# Designing a nanobody against ADP-ribosyl-(dinitrogen reductase) hydrolase

A phenylalanine on a β-strand is the landmark of this site, with two tyrosines nearby and the target's N-terminus to one side. The target is ADP-ribosyl-(dinitrogen reductase) hydrolase from Pseudomonadota, possibly just one domain of it, and the binder is a 113-residue nanobody. Every structure and outcome here comes from computation, with no affinity ever measured.

Target sequence: MKNLITSQSVLDHIWEKHQLRRVDVEECFLNHFESKYIEDDRTKNKTNPPTYWFISENHQSVRLKVACVFKDGHVYLKTAYPPNEVELSIYNNSK

Starting nanobody: QVQLQESGGGLVQPGGSLRLSCAASGTLSTTHAVGWYRQAPGKERELVASILFFDAVLYAESVEGRFTISRDNVKNTLYLQMNSLKPEDTAMYYCRDGGSGSWGQGTQVTVSS

Computed backbone of the complex, before any changes:
Amino acid sequence: MKNLITSQSVLDHIWEKHQLRRVDVEECFLNHFESKYIEDDRTKNKTNPPTYWFISENHQSVRLKVACVFKDGHVYLKTAYPPNEVELSIYNNSK
Amino acid sequence: QVQLQESGGGLVQPGGSLRLSCAASGTLSTTHAVGWYRQAPGKERELVASILFFDAVLYAESVEGRFTISRDNVKNTLYLQMNSLKPEDTAMYYCRDGGSGSWGQGTQVTVSS
Repeated sequence: MKNLITSQSVLDHIWEKHQLRRVDVEECFLNHFESKYIEDDRTKNKTNPPTYWFISENHQSVRLKVACVFKDGHVYLKTAYPPNEVELSIYNNSK
Repeated sequence: QVQLQESGGGLVQPGGSLRLSCAASGTLSTTHAVGWYRQAPGKERELVASILFFDAVLYAESVEGRFTISRDNVKNTLYLQMNSLKPEDTAMYYCRDGGSGSWGQGTQVTVSS
């Protein structure tokens, strides 16, 4: 999945904090049948280009939130972690 | 609701090429992902290729460099160009529009000598 760009600093962060690897993120994209992305438009988290997030599962059925930006035909990973109940509710109730 | 119809599948020898088409009854989403999925017998449906926001495109590793997804917004059609086909590519291929949540009926691709 070469169009998924994961910097070493992002990979180190998700490993240190959440014990997640690049493959867990790839599996989340592969399993994201809903194709639903939520824009993170909160003022303190606002980015250019905008950050989007979704909830999916890895191949071990672990539920994960993935945050990314889209730029120049590529997807840049920002972070990934297990969502809390509030994030899950926002995701499930959004269009 | 957008209705989707896949076509272009068939029987092909290993190393061959096919081009799948997915004709939409209306506008394909530009605000949600659109993509191709496949399901082999006894397996779960899996992503093949997806067009995301801002022209971002993702491919499954198994098809990277061999398959190309594209769309024609005038014809409301999604395409999958499949080159260097392998027996492992044998599956029913489905298109999906994430905006409407629609799936097509599928088109069979069989790669066999």

Numbering runs sequentially along each chain, with no antibody scheme applied. That phenylalanine is target F70, and the tyrosines are target Y37 and Y52. Substitutions are always in the binder, and each design is compared with its parent, the best design so far.

## 1. F54->A

Binder F54, in CDR2, rests against target Y52 and F70. Cutting it back to alanine leaves predicted affinity about the same, so the starting design remains the parent.

A54 still touches F70 and forms a backbone-to-backbone hydrogen bond with target G73. Either the ring's contact with Y52 is worth little, or the new bond makes up for it.

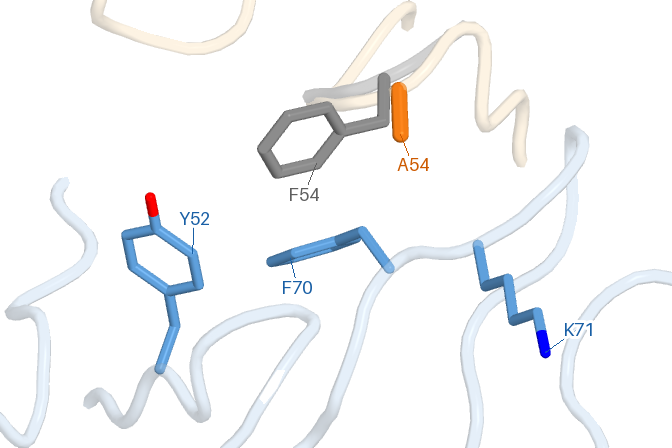
F54->A beside target Y52, F70 and K71, with the old side chain in gray, the new one in orange and target residues in blue. Throughout, dashed lines are the polar contacts of just the one model drawn; the text counts only contacts that most of the models share.

## 2. F54->I and L58->I

Alongside F54, this design changes CDR2's L58, which nestles among target M1, N3, L4, F29 and V75. The pair gives a large predicted loss and is dropped.

I54 finds no stable contact, and I58 keeps only M1 and F29. Binder A56 also loses target G73, and binder E64 loses its hydrogen bond to the M1 backbone. Isoleucine branches close to the backbone and may fit these spots poorly, though either substitution could be responsible.

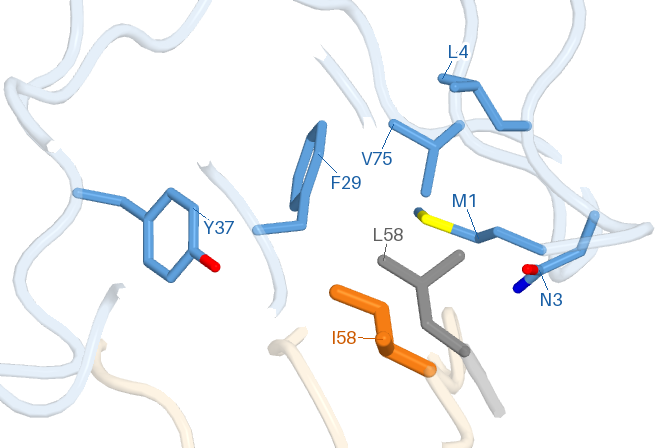
L58->I among target M1, N3, L4, F29, Y37 and V75.

## 3. F53->W

Binder F53, also in CDR2, lies against the aromatic cluster of target Y37, Y52 and F70. Tryptophan here is expected to hurt, and the parent stays.

W53 holds Y37 and F70 but lets go of Y52, while binder F54 picks up target P50. The larger ring may shift the loop without improving its fit.

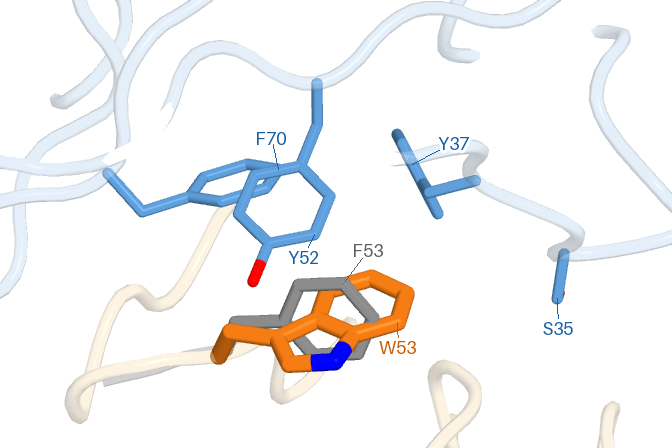
F53->W with target S35, Y37, Y52 and F70.

## 4. D55->Y and G98->Q

Binder D55 in CDR2 only grazes target G73, and G98 in CDR3 just brushes target E34 and S35. With both enlarged, predicted affinity decreases sharply, so neither is kept.

The complex has no reliable predicted arrangement, which leaves no new contacts to interpret. Crowding or altered loop shape is possible at either position.

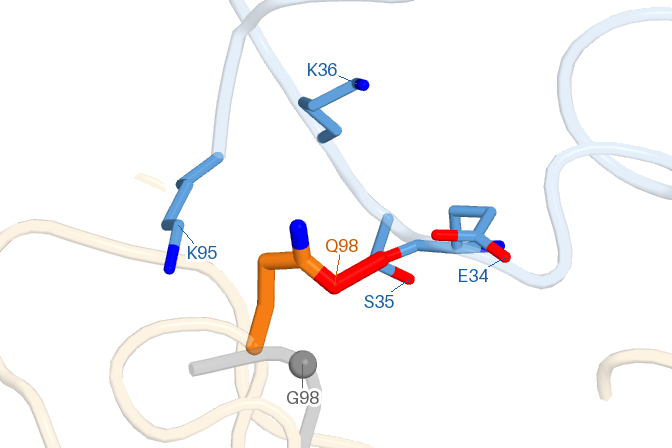
G98->Q near target E34, S35, K36 and K95.

## 5. L52->I and G99->W

CDR2's L52 sits against target Y37 and F70, whereas CDR3's G99 makes no consistent contact. The predicted effect is roughly neutral, and the parent is unchanged.

I52 keeps both aromatic partners, and W99 finds none despite its size. Binder L58 slips off target L4. The largely preserved interface probably explains the tie.

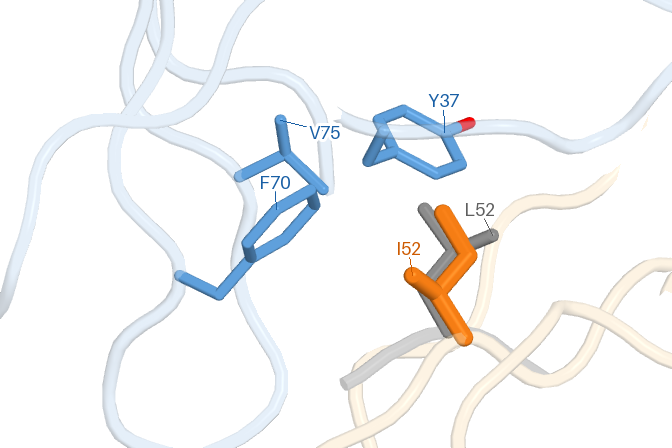
L52->I beside target Y37, F70 and V75.

## 6. F53->D and Y59->L

This design replaces F53, with its contacts to target Y37, Y52 and F70, and CDR2's Y59, which hardly reaches target M1. The predicted effect is strongly negative, and both are discarded.

No binding geometry is modelled with confidence. Aspartate is the natural suspect, since burying a charge against aromatic rings is costly, but Y59->L is not tested alone.

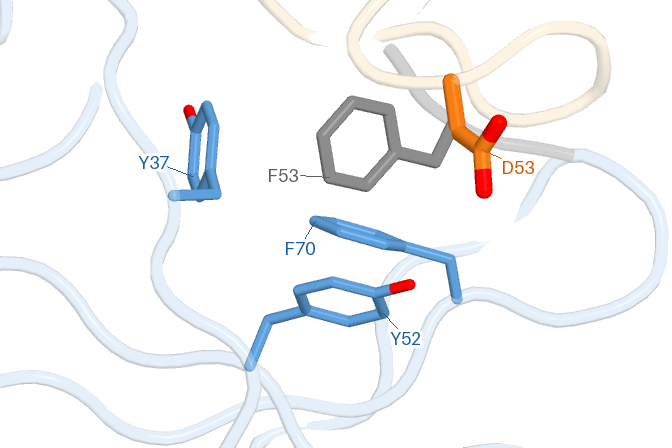
F53->D with target Y37, Y52 and F70.

## 7. Y59->F

Here binder Y59, on the fringe near target M1, loses only its hydroxyl. Predicted affinity is essentially unchanged, and the parent stands.

F59 makes the same marginal contact, suggesting that the hydroxyl contributes little to this interface.

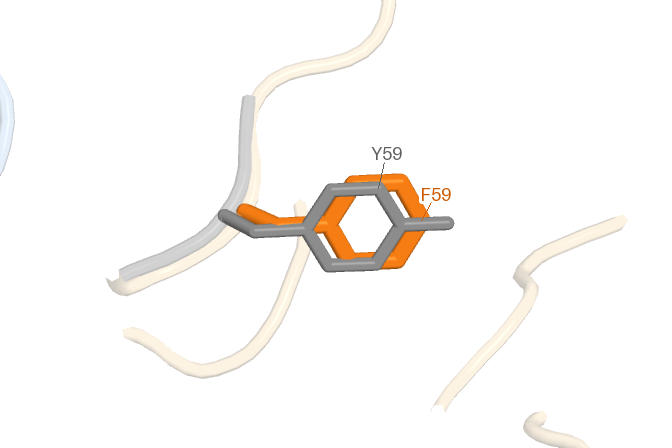
Y59->F, with no target residue close enough to be drawn.

## 8. G98->N

Binder G98 makes only glancing contact with target E34 and S35. Asparagine brings a predicted loss and is not carried forward.

N98 does settle against both residues and hydrogen-bonds to S35. Elsewhere, however, binder L47 loses target L30, and binder L58 loses target L4. The new side chain may tilt the nanobody, trading hydrophobic packing for a polar contact. Always check the rest of the interface when a substitution looks attractive locally.

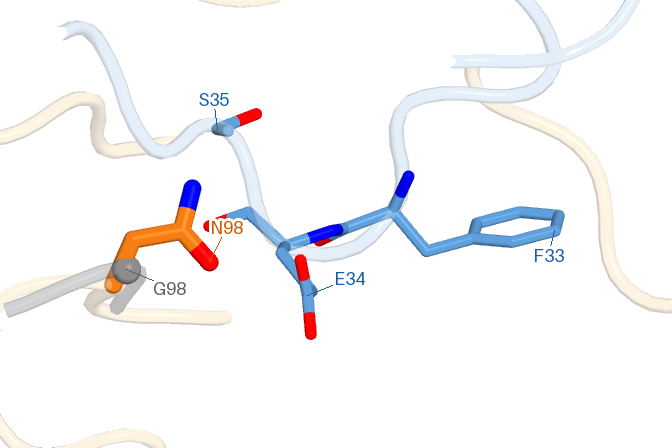
G98->N next to target F33, E34 and S35.

## 9. L58->I and R96->Y

Binder L58 contacts target M1, N3, L4, F29 and V75, while CDR3's R96 hydrogen-bonds to the backbone of target F33. Together these substitutions are expected to hurt, so the parent is retained.

Y96 bonds to the backbones of target F33 and E34 and lies along F33, E34 and S35. Binder H32 also gains a bond to the backbone of target K95. But I58 misses N3 and L4, and binder E64 loses its bond to M1. Those same losses appear in design 2, which points toward L58->I without isolating it.

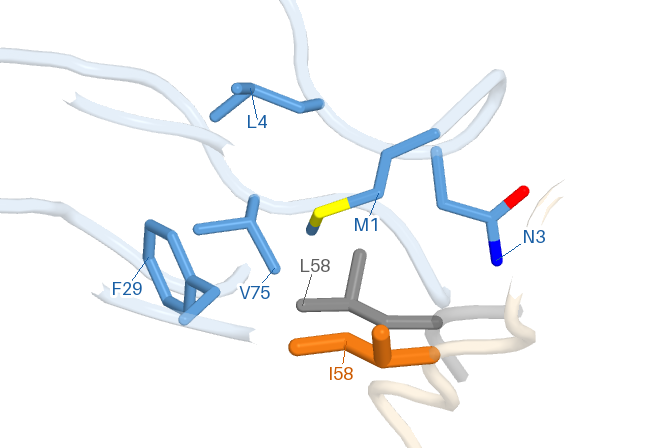
L58->I with target M1, N3, L4, F29 and V75.

## 10. A33->V and F53->P

Binder A33, in CDR1, scarcely touches target S35 and Y37, and F53 leans on target Y37, Y52 and F70. Predicted affinity increases, making this the new parent.

V33 contacts S35 and Y37 and forms a backbone-to-backbone hydrogen bond with S35. P53 keeps Y37 and F70 while giving up Y52. Further off, binder L52 reaches target F29, binder V57 pairs its backbone with target G73, and binder H32 bonds to the K95 backbone.

Proline is compact and restricts the backbone, so it may let CDR2 seat more closely. This design alone cannot divide the credit.

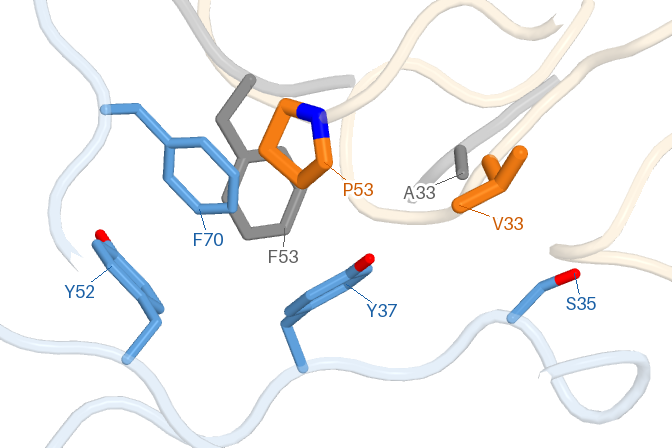
F53->P and A33->V with target S35, Y37, Y52 and F70.

## 11. F54->I and D55->Q

In the new parent, F54 still meets target Y52 and F70, and D55 skims target G73. Replacing both produces a steep predicted loss, and neither is adopted.

The model cannot place the binder with confidence. Both designs containing I54 fare badly, so branching beside the backbone may strain this loop, but each also carries a second substitution.

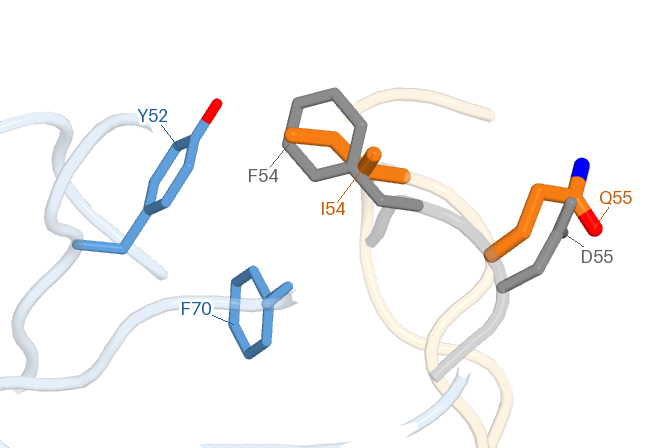
F54->I and D55->Q near target Y52 and F70.

## 12. F54->L

Binder F54, against target Y52 and F70, now changes alone. Leucine is expected to help, and this design becomes the parent.

L54 touches only F70. Binder H32 loses its bond to target K95, and binder A56 loses target G73, so the contacts do not explain the gain. Leucine may simply fit better beside P53. As with alanine earlier, an aromatic ring looks unnecessary here.

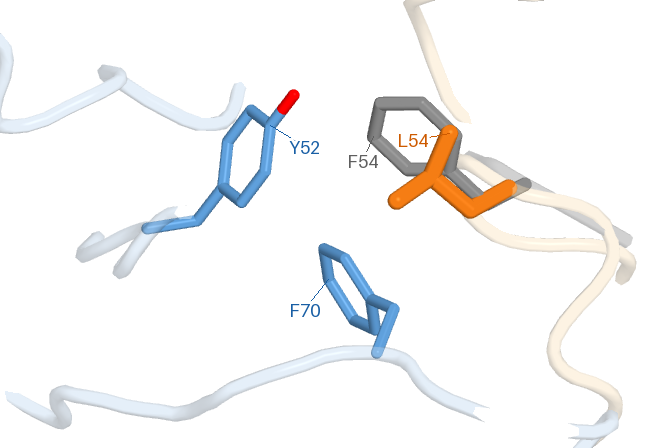
F54->L beside target Y52 and F70.

## 13. D55->Q and L58->M

Binder D55 is at the edge of target G73, and L58 sits among target M1, N3, L4, F29 and V75. Predicted affinity decreases greatly, so the parent carries on.

Q55 remains peripheral, and M58 keeps all of leucine's partners except N3. Binder A56 regains G73, but the hydrogen bonds from binder V57 to G73 and from binder E64 to M1 disappear. Methionine may seat differently, or aspartate may be supporting the CDR2 turn. The pairing leaves both possibilities open.

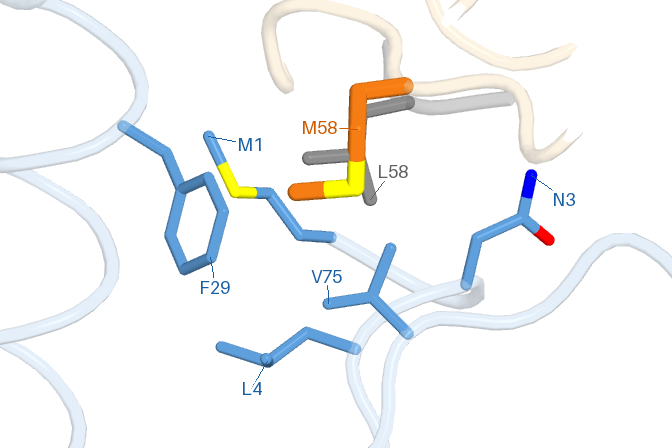
L58->M among target M1, N3, L4, F29 and V75.

## 14. V33->A

Binder V33 touches target S35 and Y37 and shares a backbone hydrogen bond with S35. Returning to alanine gives a predicted gain, and this becomes the parent.

A33 loses Y37 but keeps both the packing and the bond with S35, neither of which needs valine's extra bulk. This suggests that proline drives the gain in design 10, although L54 is now present too.

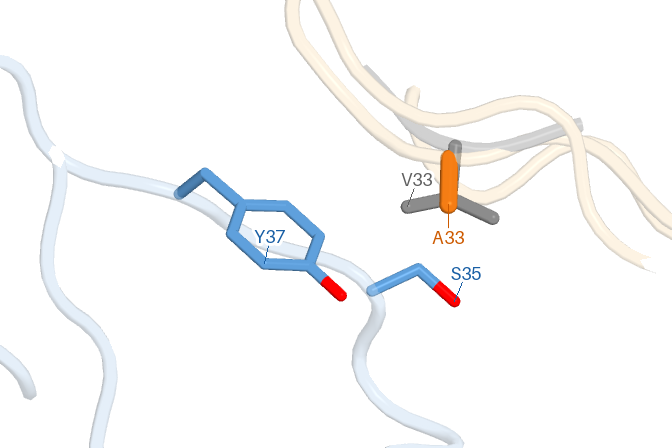
V33->A with target S35 and Y37.

## 15. L52->I

Binder L52 now spans target F29, Y37 and F70. The predicted effect of isoleucine is strongly negative, so leucine stays.

I52 no longer reaches F29, and binder P53 comes off F70, although binder L54 picks up target Y52. Compare design 5, where this substitution, paired with G99->W, makes little difference. That parent has no contact between L52 and F29 to lose, so the reseated loop seems to be more particular about shape.

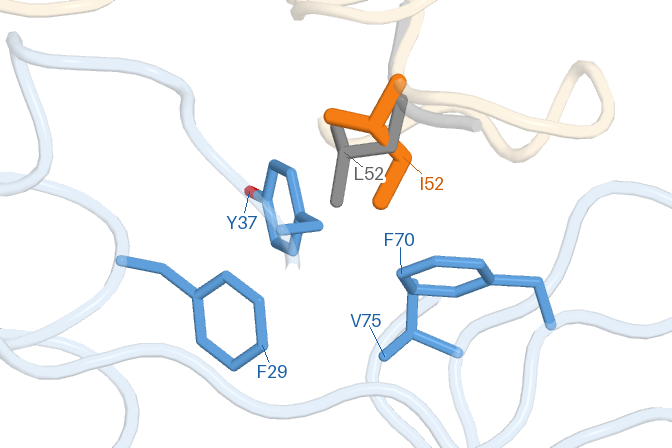
L52->I with target F29, Y37, F70 and V75.

## 16. H32->Y and P53->F

Binder H32, in CDR1, rests on target S35 and K36, and P53 on target Y37 and F70. The result is a large predicted loss, and the parent is kept.

Y32 trades S35 for K95, bonding to its backbone, and retains K36. F53 recovers target Y52, but binder L52 loses F29. Binder E64 also loses its bond to M1, while A56 regains G73. This fits the idea that proline positions CDR2, though H32->Y may contribute.

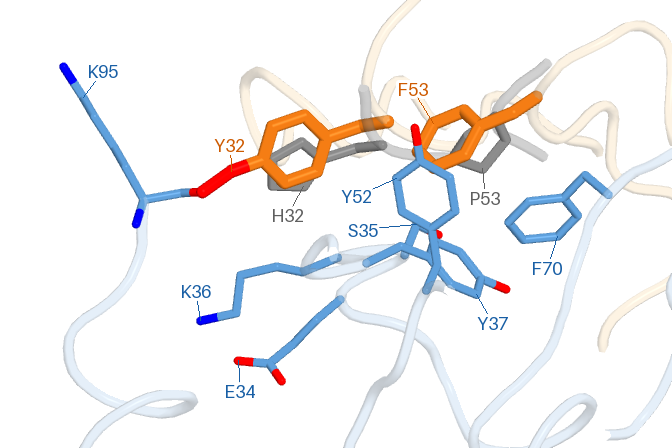
H32->Y and P53->F with target E34, S35, K36, Y37, Y52, F70 and K95.

## What this target wants from a binder

Design 14 is the best overall. It differs from the start only by F53->P and F54->L, yet its predicted affinity is much higher, and its interface is modelled with confidence.

Final nanobody: QVQLQESGGGLVQPGGSLRLSCAASGTLSTTHAVGWYRQAPGKERELVASILPLDAVLYAESVEGRFTISRDNVKNTLYLQMNSLKPEDTAMYYCRDGGSGSWGQGTQVTVSS

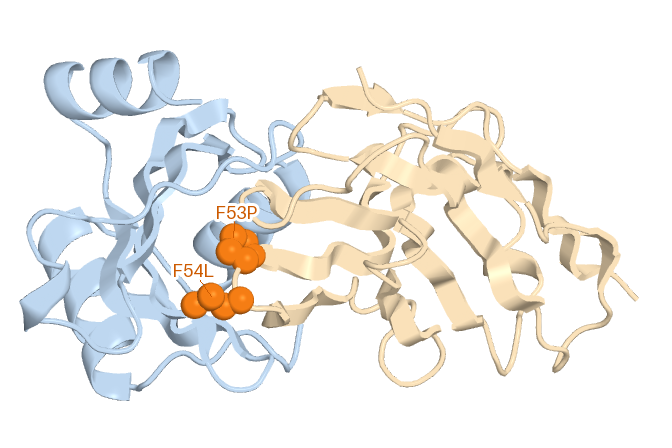
The final complex, with the target in pale blue, the binder in pale orange and side chains that differ from the start as orange spheres.

The predictions favor a compact, nonpolar CDR2 around target F70. Binder L52 bridges target F29, Y37 and F70, P53 lies on Y37 and F70, and L54 and A56 add to the packing on F70. Contact with target Y52 appears dispensable. Leucine is also preferred at binder position 58, against the target's N-terminus, F29 and V75.

Hydrogen bonds to the target backbone surround this core: binder A33 to S35, V57 to N3 and G73, E64 to M1 and K2, and R96 to F33. In the framework, binder Y37 and W103 cover target F33, and L47 meets target L30. Small residues suit binder positions 33 and 98, alanine and glycine respectively.

The clearest things to avoid are I52 in the proline-containing loop, W53 and N98. Designs with D53, I54, I58 or M58, or with D55 replaced, also show predicted losses, though always alongside another substitution. Above all, the predictions favor side chains that keep CDR2 seated over those that merely add local contacts.